# Minibinder designs against protoporphyrinogen IX dehydrogenase

The target is protoporphyrinogen IX dehydrogenase [quinone] from Bacteroidota.

Target sequence: MNKTIIIYATVDGQTQKISQAIAQTLKSERCIVDLVRIDQLQESQVAHYDKIIVASSIRYGKHNKQIIDFINRNTPLLNTKKTAFVSVNLVARKVEKSSATTNPYVVKFIRKIAWKPTVIQVFAGRIDYKLYSLGDRLIIKLIMFITKGPMRSKEPIEYTNWDEVRQFSRDFAQL

Starting binder sequence: QSPFYLFAKIAVDMNLIDEDEFEEAVEALEENDDEVAAELAAMGEDGRIFYRLLKESDDMSAEEFLRRFEELRRRQ

All structures and effects on binding described here are computed predictions, and none has been measured.

## Design 1: A28Y

With A28Y, in binder helix 2, predicted affinity decreases. Alanine touches target Ile146, while tyrosine also reaches Phe145 and hydrogen-bonds to Lys148. Binder Glu35 loses its contact with Phe145, which may offset these gains.

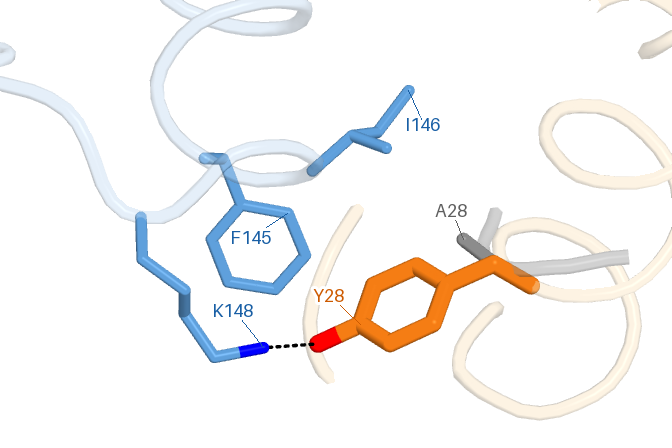
A28Y beside target Phe145, Ile146 and Lys148, with the old side chain gray, the new one orange and target residues blue. Only one of the repeated predictions is pictured each time, with dashes for its possible hydrogen bonds; the text counts only contacts that most of the models share.

## Design 2: I17W

I17W, in the loop after binder helix 1, is predicted to destabilize the complex severely. Isoleucine rests against target Ile143, but with tryptophan the binder cannot be placed reliably. The indole may be too bulky here.

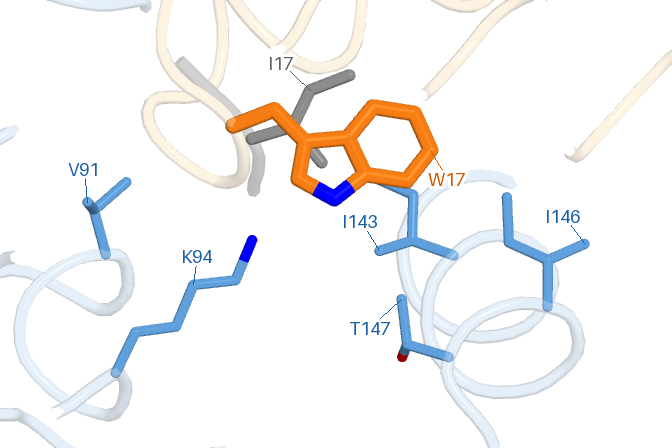
I17W with target Val91, Lys94, Ile143, Ile146 and Thr147.

## Design 3: A28S

A28S leaves predicted affinity essentially unchanged. Serine touches target Ile146 just as alanine does, suggesting room for a small polar group. The starting binder remains the running best.

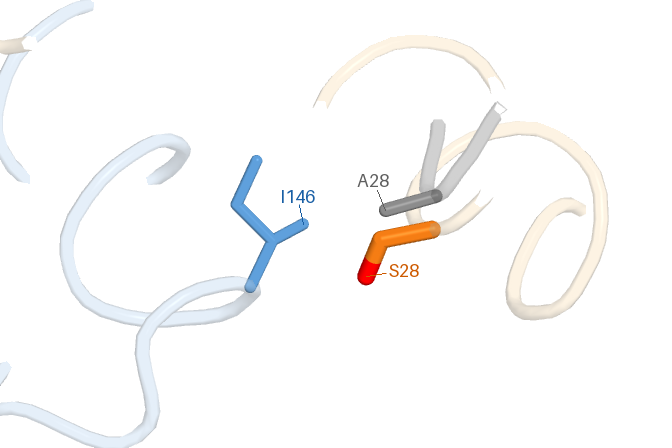
A28S with target Ile146.

## Design 4: I17T+E63K

Pairing I17T in the loop with E63K in helix 4 puts the design far behind in the prediction. Residue 17 trades its nonpolar contact with target Ile143 for a backbone hydrogen bond to Tyr105, and Lys63 loses the glutamate's contact with target Tyr60. Binder Asn15 also loses its hydrogen bond to target Gly61. Either replacement could be responsible.

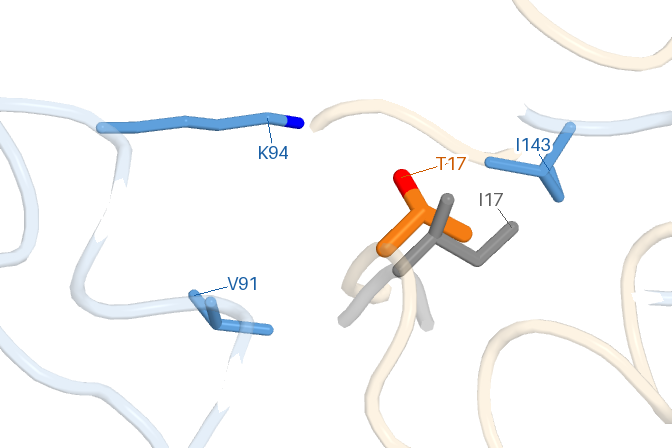
I17T with target Val91, Lys94 and Ile143.

## Design 5: E35V+V36S

Predicted affinity falls sharply with E35V+V36S in helix 2. Both original residues touch target Phe145, and Val36 also meets Leu142, whereas the variant has no dependable docked position. Serine may be too polar for this patch, although the two effects cannot be separated.

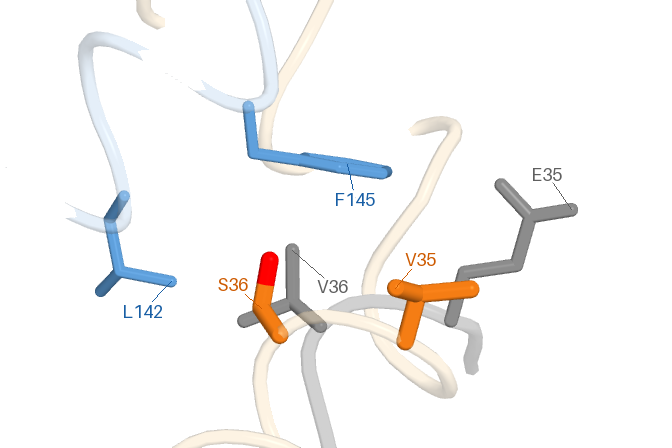
E35V+V36S with target Leu142 and Phe145.

## Design 6: M43E

M43E, in helix 2, is predicted to stabilize the complex and becomes the running best. Methionine touches target Leu138 and Lys141, while glutamate keeps only Leu138. The contacts do not clearly explain the gain, but a negative charge plausibly suits the neighborhood of Lys141.

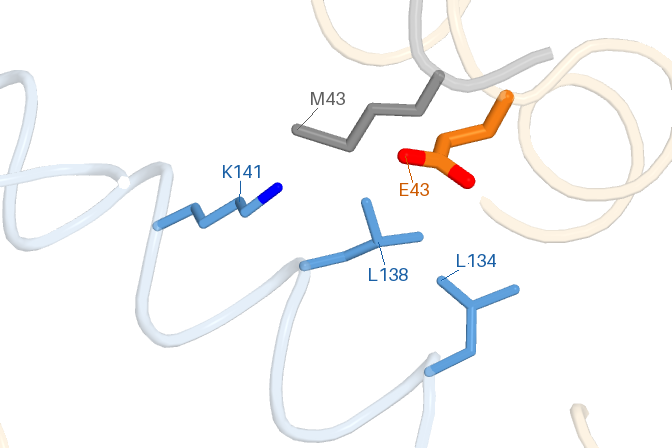
M43E with target Leu134, Leu138 and Lys141.

## Design 7: E63V

The binder with E63V, in helix 4, is predicted to bind more weakly than the running best. Valine keeps the glutamate's contact with target Tyr60, and the small shifts elsewhere offer no clear explanation.

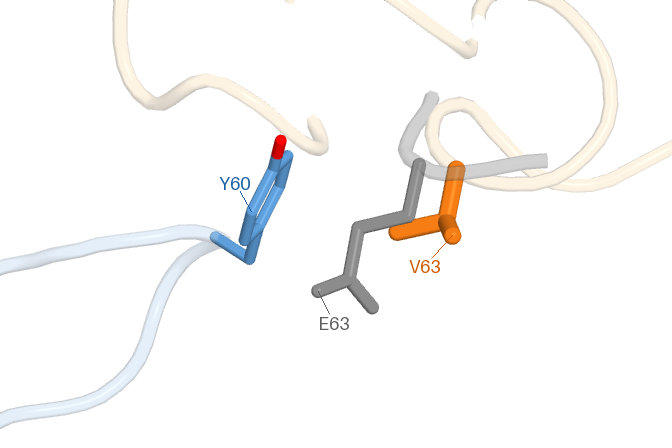
E63V with target Tyr60.

## Design 8: N15D

Predicted affinity increases with N15D, in the loop after helix 1, and the replacement joins M43E in the running best. Asparagine hydrogen-bonds to target Tyr105 and the Gly61 backbone. Aspartate gives up Tyr105, touches Arg59 and hydrogen-bonds to the backbone of both Tyr60 and Gly61. A carboxylate probably suits these backbone amides and the nearby positive charge. Binder Glu43 also gains a salt bridge to target Arg152.

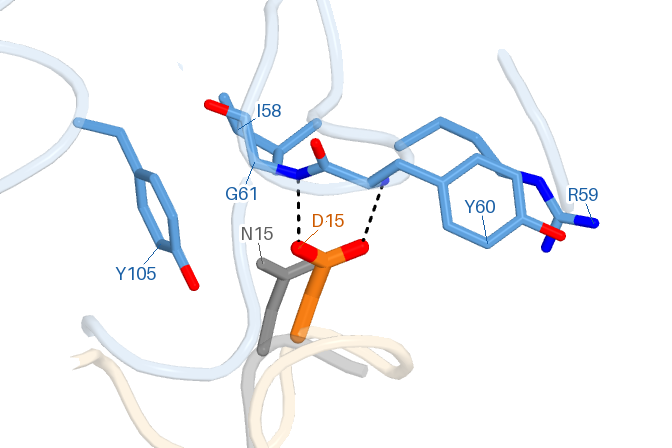
N15D with target Ile58, Arg59, Tyr60, Gly61 and Tyr105.

## Design 9: E43R

E43R, in helix 2, comes out far behind in the prediction. In the running best, Glu43 forms salt bridges with target Lys141 and Arg152. Arginine still touches Leu138 but loses those bridges and brings a positive charge near Lys141, so repulsion is a likely cause.

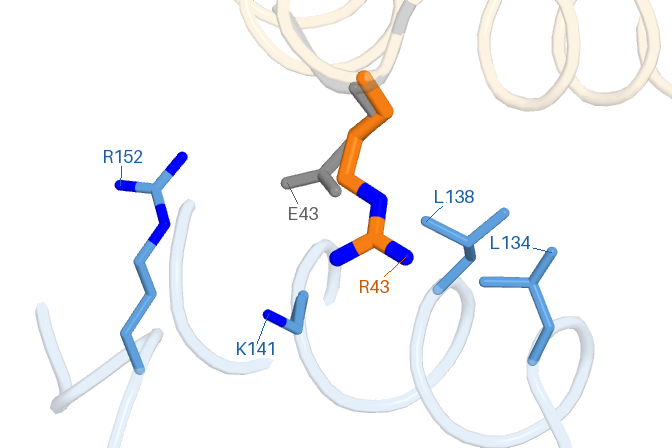
E43R with target Leu134, Leu138, Lys141 and Arg152.

## Design 10: A28Y+A62K

Combining A28Y in helix 2 with A62K in helix 4 makes no appreciable difference to predicted affinity, and neither is kept. Tyr28 extends from target Ile146 to Phe145 and Lys148. Where Ala62 has no consistent contact, lysine forms a salt bridge with target Asp136 and touches Ile139. Binder Leu40 loses target Leu138 and Leu142, perhaps canceling the gains.

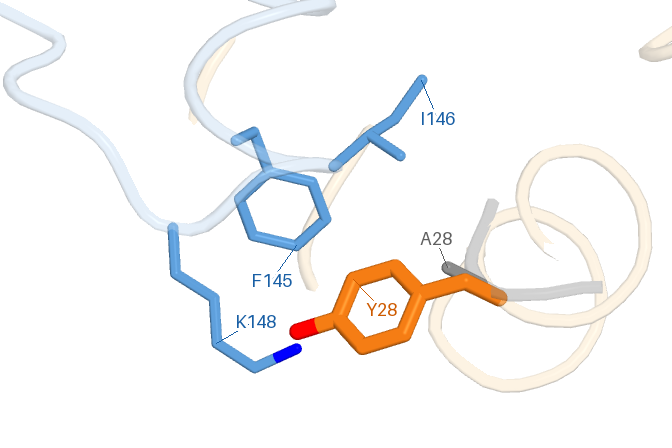
A28Y with target Phe145, Ile146 and Lys148.

## Design 11: A28Y

Made alone on the running best, which carries N15D+M43E, A28Y is predicted to destabilize the complex. Tyrosine again adds a contact with target Phe145 and a hydrogen bond to Lys148, so the contacts do not explain the loss. The comparison suggests that Lys62 compensates for the tyrosine in design 10.

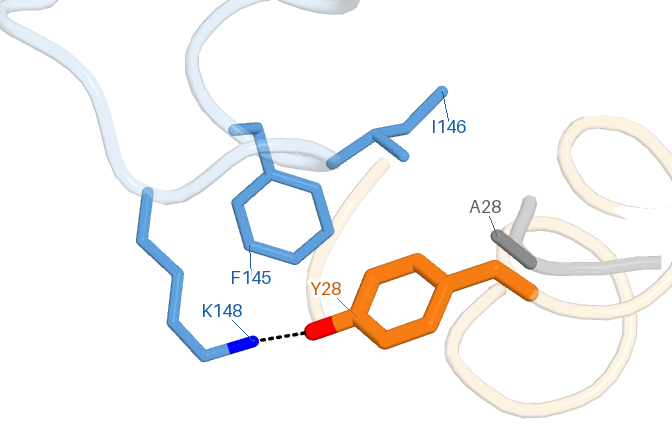
A28Y with target Phe145, Ile146 and Lys148.

## Design 12: L40Y+D46W

With L40Y in helix 2 and D46W in helix 3, the binder is predicted to bind much more weakly. Leu40 sits against target Leu138 and Leu142, whereas tyrosine hydrogen-bonds to their backbone and reaches Lys141 and Met151. Trp46 touches target Leu134, as aspartate does. The binder shifts, and its Phe7 and Ile10 lose target Ile139, suggesting that the combined bulk disturbs the fit.

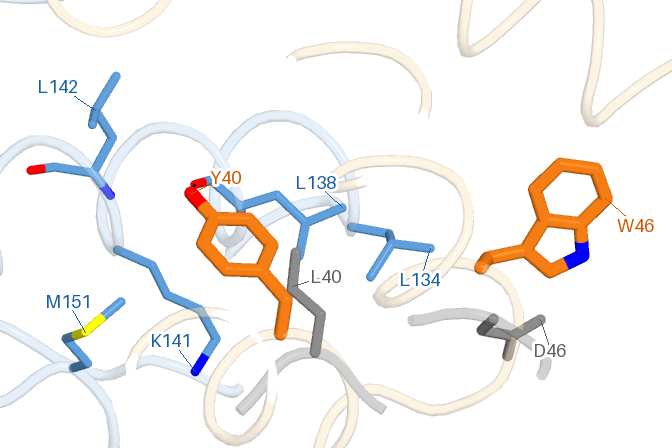
L40Y+D46W with target Leu134, Leu138, Lys141, Leu142 and Met151.

## Design 13: D15K

D15K, in the loop, causes a large drop in predicted affinity. Lysine touches target Gly61 and Tyr105 but loses the aspartate's hydrogen bonds, and binder Leu16 loses its backbone hydrogen bond to target Arg93. A long, positive side chain seems ill suited to a site that offers backbone amides beside Arg59.

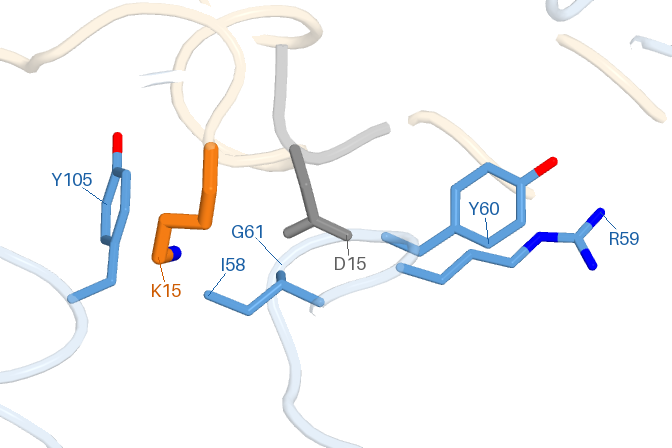
D15K with target Ile58, Arg59, Tyr60, Gly61 and Tyr105.

## Design 14: M14R

M14R, in helix 1, comes out level with the running best in the prediction and is not kept. Methionine touches target Asp136 and Ile139. Arginine forms a salt bridge with Asp136 but gives up Ile139, apparently an even exchange.

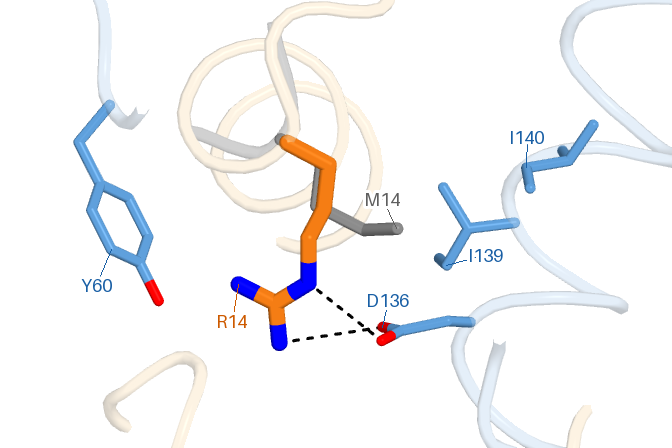
M14R with target Tyr60, Asp136, Ile139 and Ile140.

## Design 15: A28Y+L66N

A28Y in helix 2 with L66N in helix 4 comes out ahead in the prediction, and both enter the running best. Tyr28 again adds contacts with target Phe145 and Lys148. Leu66 only touches target Gly135, whereas asparagine hydrogen-bonds to Asp136, a natural partner for an amide. Because A28Y alone lowers predicted affinity, the gain appears to need Asn66, though L66N is not tested by itself.

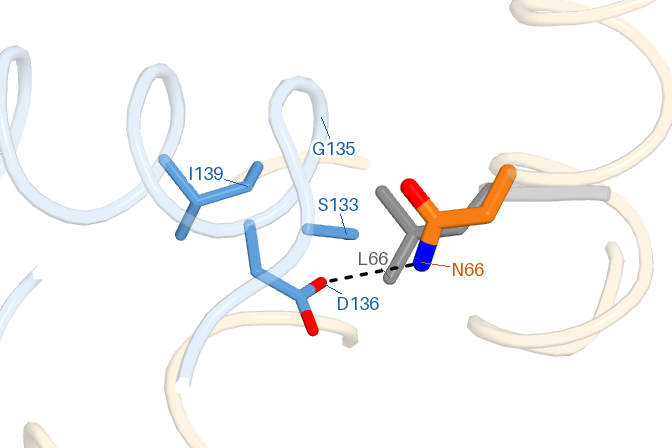
L66N with target Ser133, Gly135, Asp136 and Ile139.

## Design 16: N32F

Predicted affinity holds about steady with N32F, in helix 2, so the running best stands. Both side chains touch target Phe145, and the ring finds no further partner.

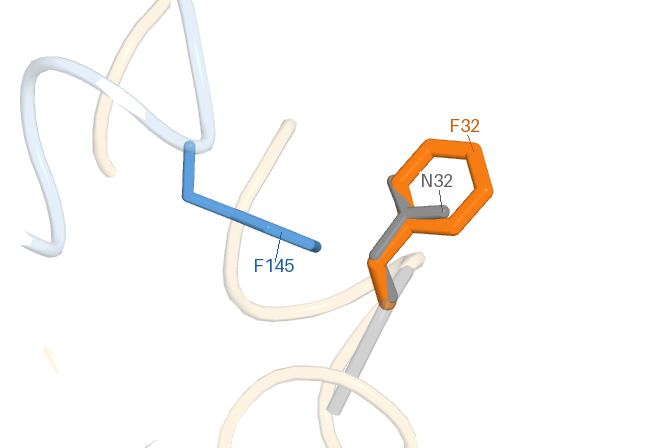
N32F with target Phe145.

## Design 17: F50Q

F50Q, in helix 3, is predicted to destabilize the complex greatly. Phenylalanine covers target Gly135, Leu138 and Ile139. Glutamine keeps only Leu138 and hydrogen-bonds to the Leu134 backbone, probably a poor exchange for the buried nonpolar surface. Binder Glu39 also loses its salt bridges to target Lys141 and Arg152.

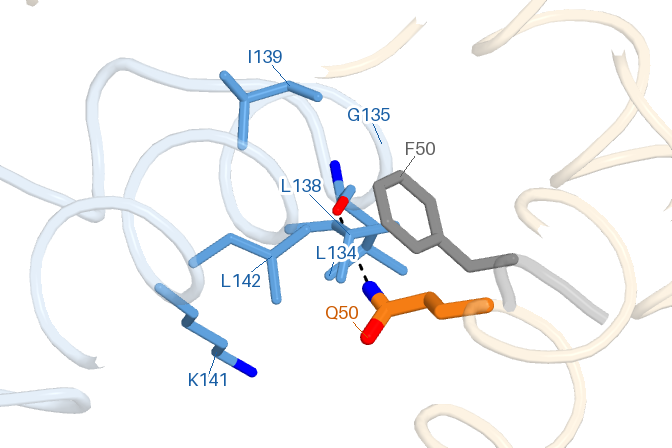
F50Q with target Leu134, Gly135, Leu138, Ile139, Lys141 and Leu142.

## Design 18: E35A+L40Y

E35A+L40Y, both in helix 2, lowers predicted affinity. Ala35 retains the contact with target Phe145. Tyr40 keeps Leu142, adds Leu138 and hydrogen-bonds to the latter's backbone. These contacts do not account for the decrease, and neither replacement is isolated.

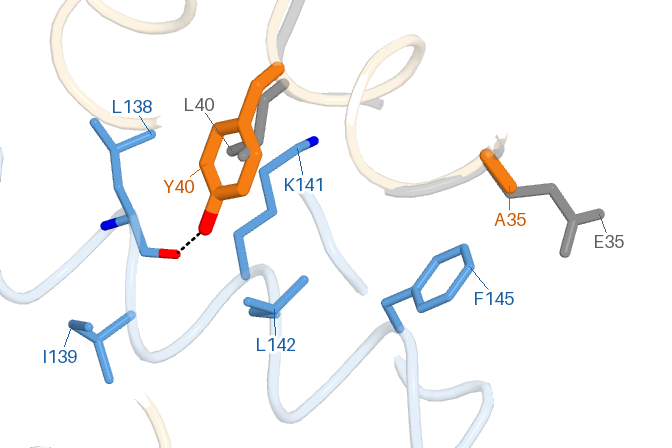
E35A+L40Y with target Leu138, Ile139, Lys141, Leu142 and Phe145.

## The final binder

Design 15 is the best overall. It carries N15D+A28Y+M43E+L66N and is predicted to bind far more tightly than the starting binder, with a confidently modelled interface.

Final binder sequence: QSPFYLFAKIAVDMDLIDEDEFEEAVEYLEENDDEVAAELAAEGEDGRIFYRLLKESDDMSAEEFNRRFEELRRRQ

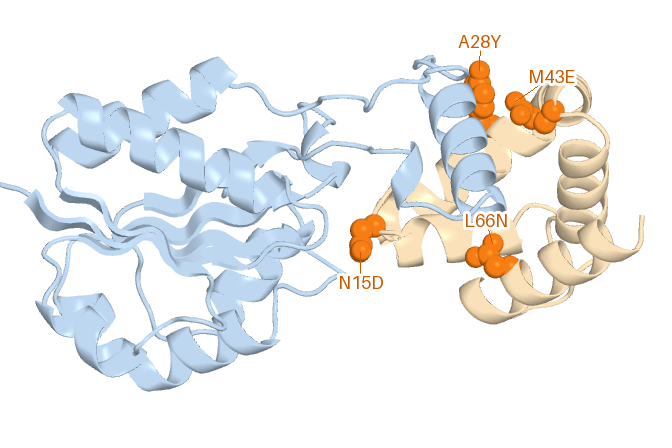
The whole final complex, with the target pale blue, the binder pale orange and side chains that differ from the start as orange spheres.

## What the predictions favor

The modelled interface centers on the nonpolar face of the target helix running from Leu134 to Ile146. Binder Phe7, Ile10, Ala11, Met14, Leu16, Leu29, Val36, Leu40, Phe50 and Phe69 cover it, although most are never varied. The predictions favor keeping this surface hydrophobic, notably Phe50, and retaining Ile17 in the neighboring loop.

Around that core, they favor polar groups matched to the target. Aspartate at binder position 15 suits the backbone of target Tyr60 and Gly61, and glutamate at 43 suits target Lys141 and Arg152. Asparagine at 66 meets target Asp136 and is favored together with Tyr28. Binder Asp18, Asp20 and Glu21, also unvaried, pair with target Lys97, and Glu21 with Lys94 as well.

The predictions disfavor positive charge at binder positions 15 and 43, tryptophan at 17, glutamine at 50, valine at 63 and Tyr28 on its own. Both pairs containing Tyr40 also fall behind, as do I17T+E63K and E35V+V36S. Ser28, Arg14 and Phe32 are tolerated without predicted benefit.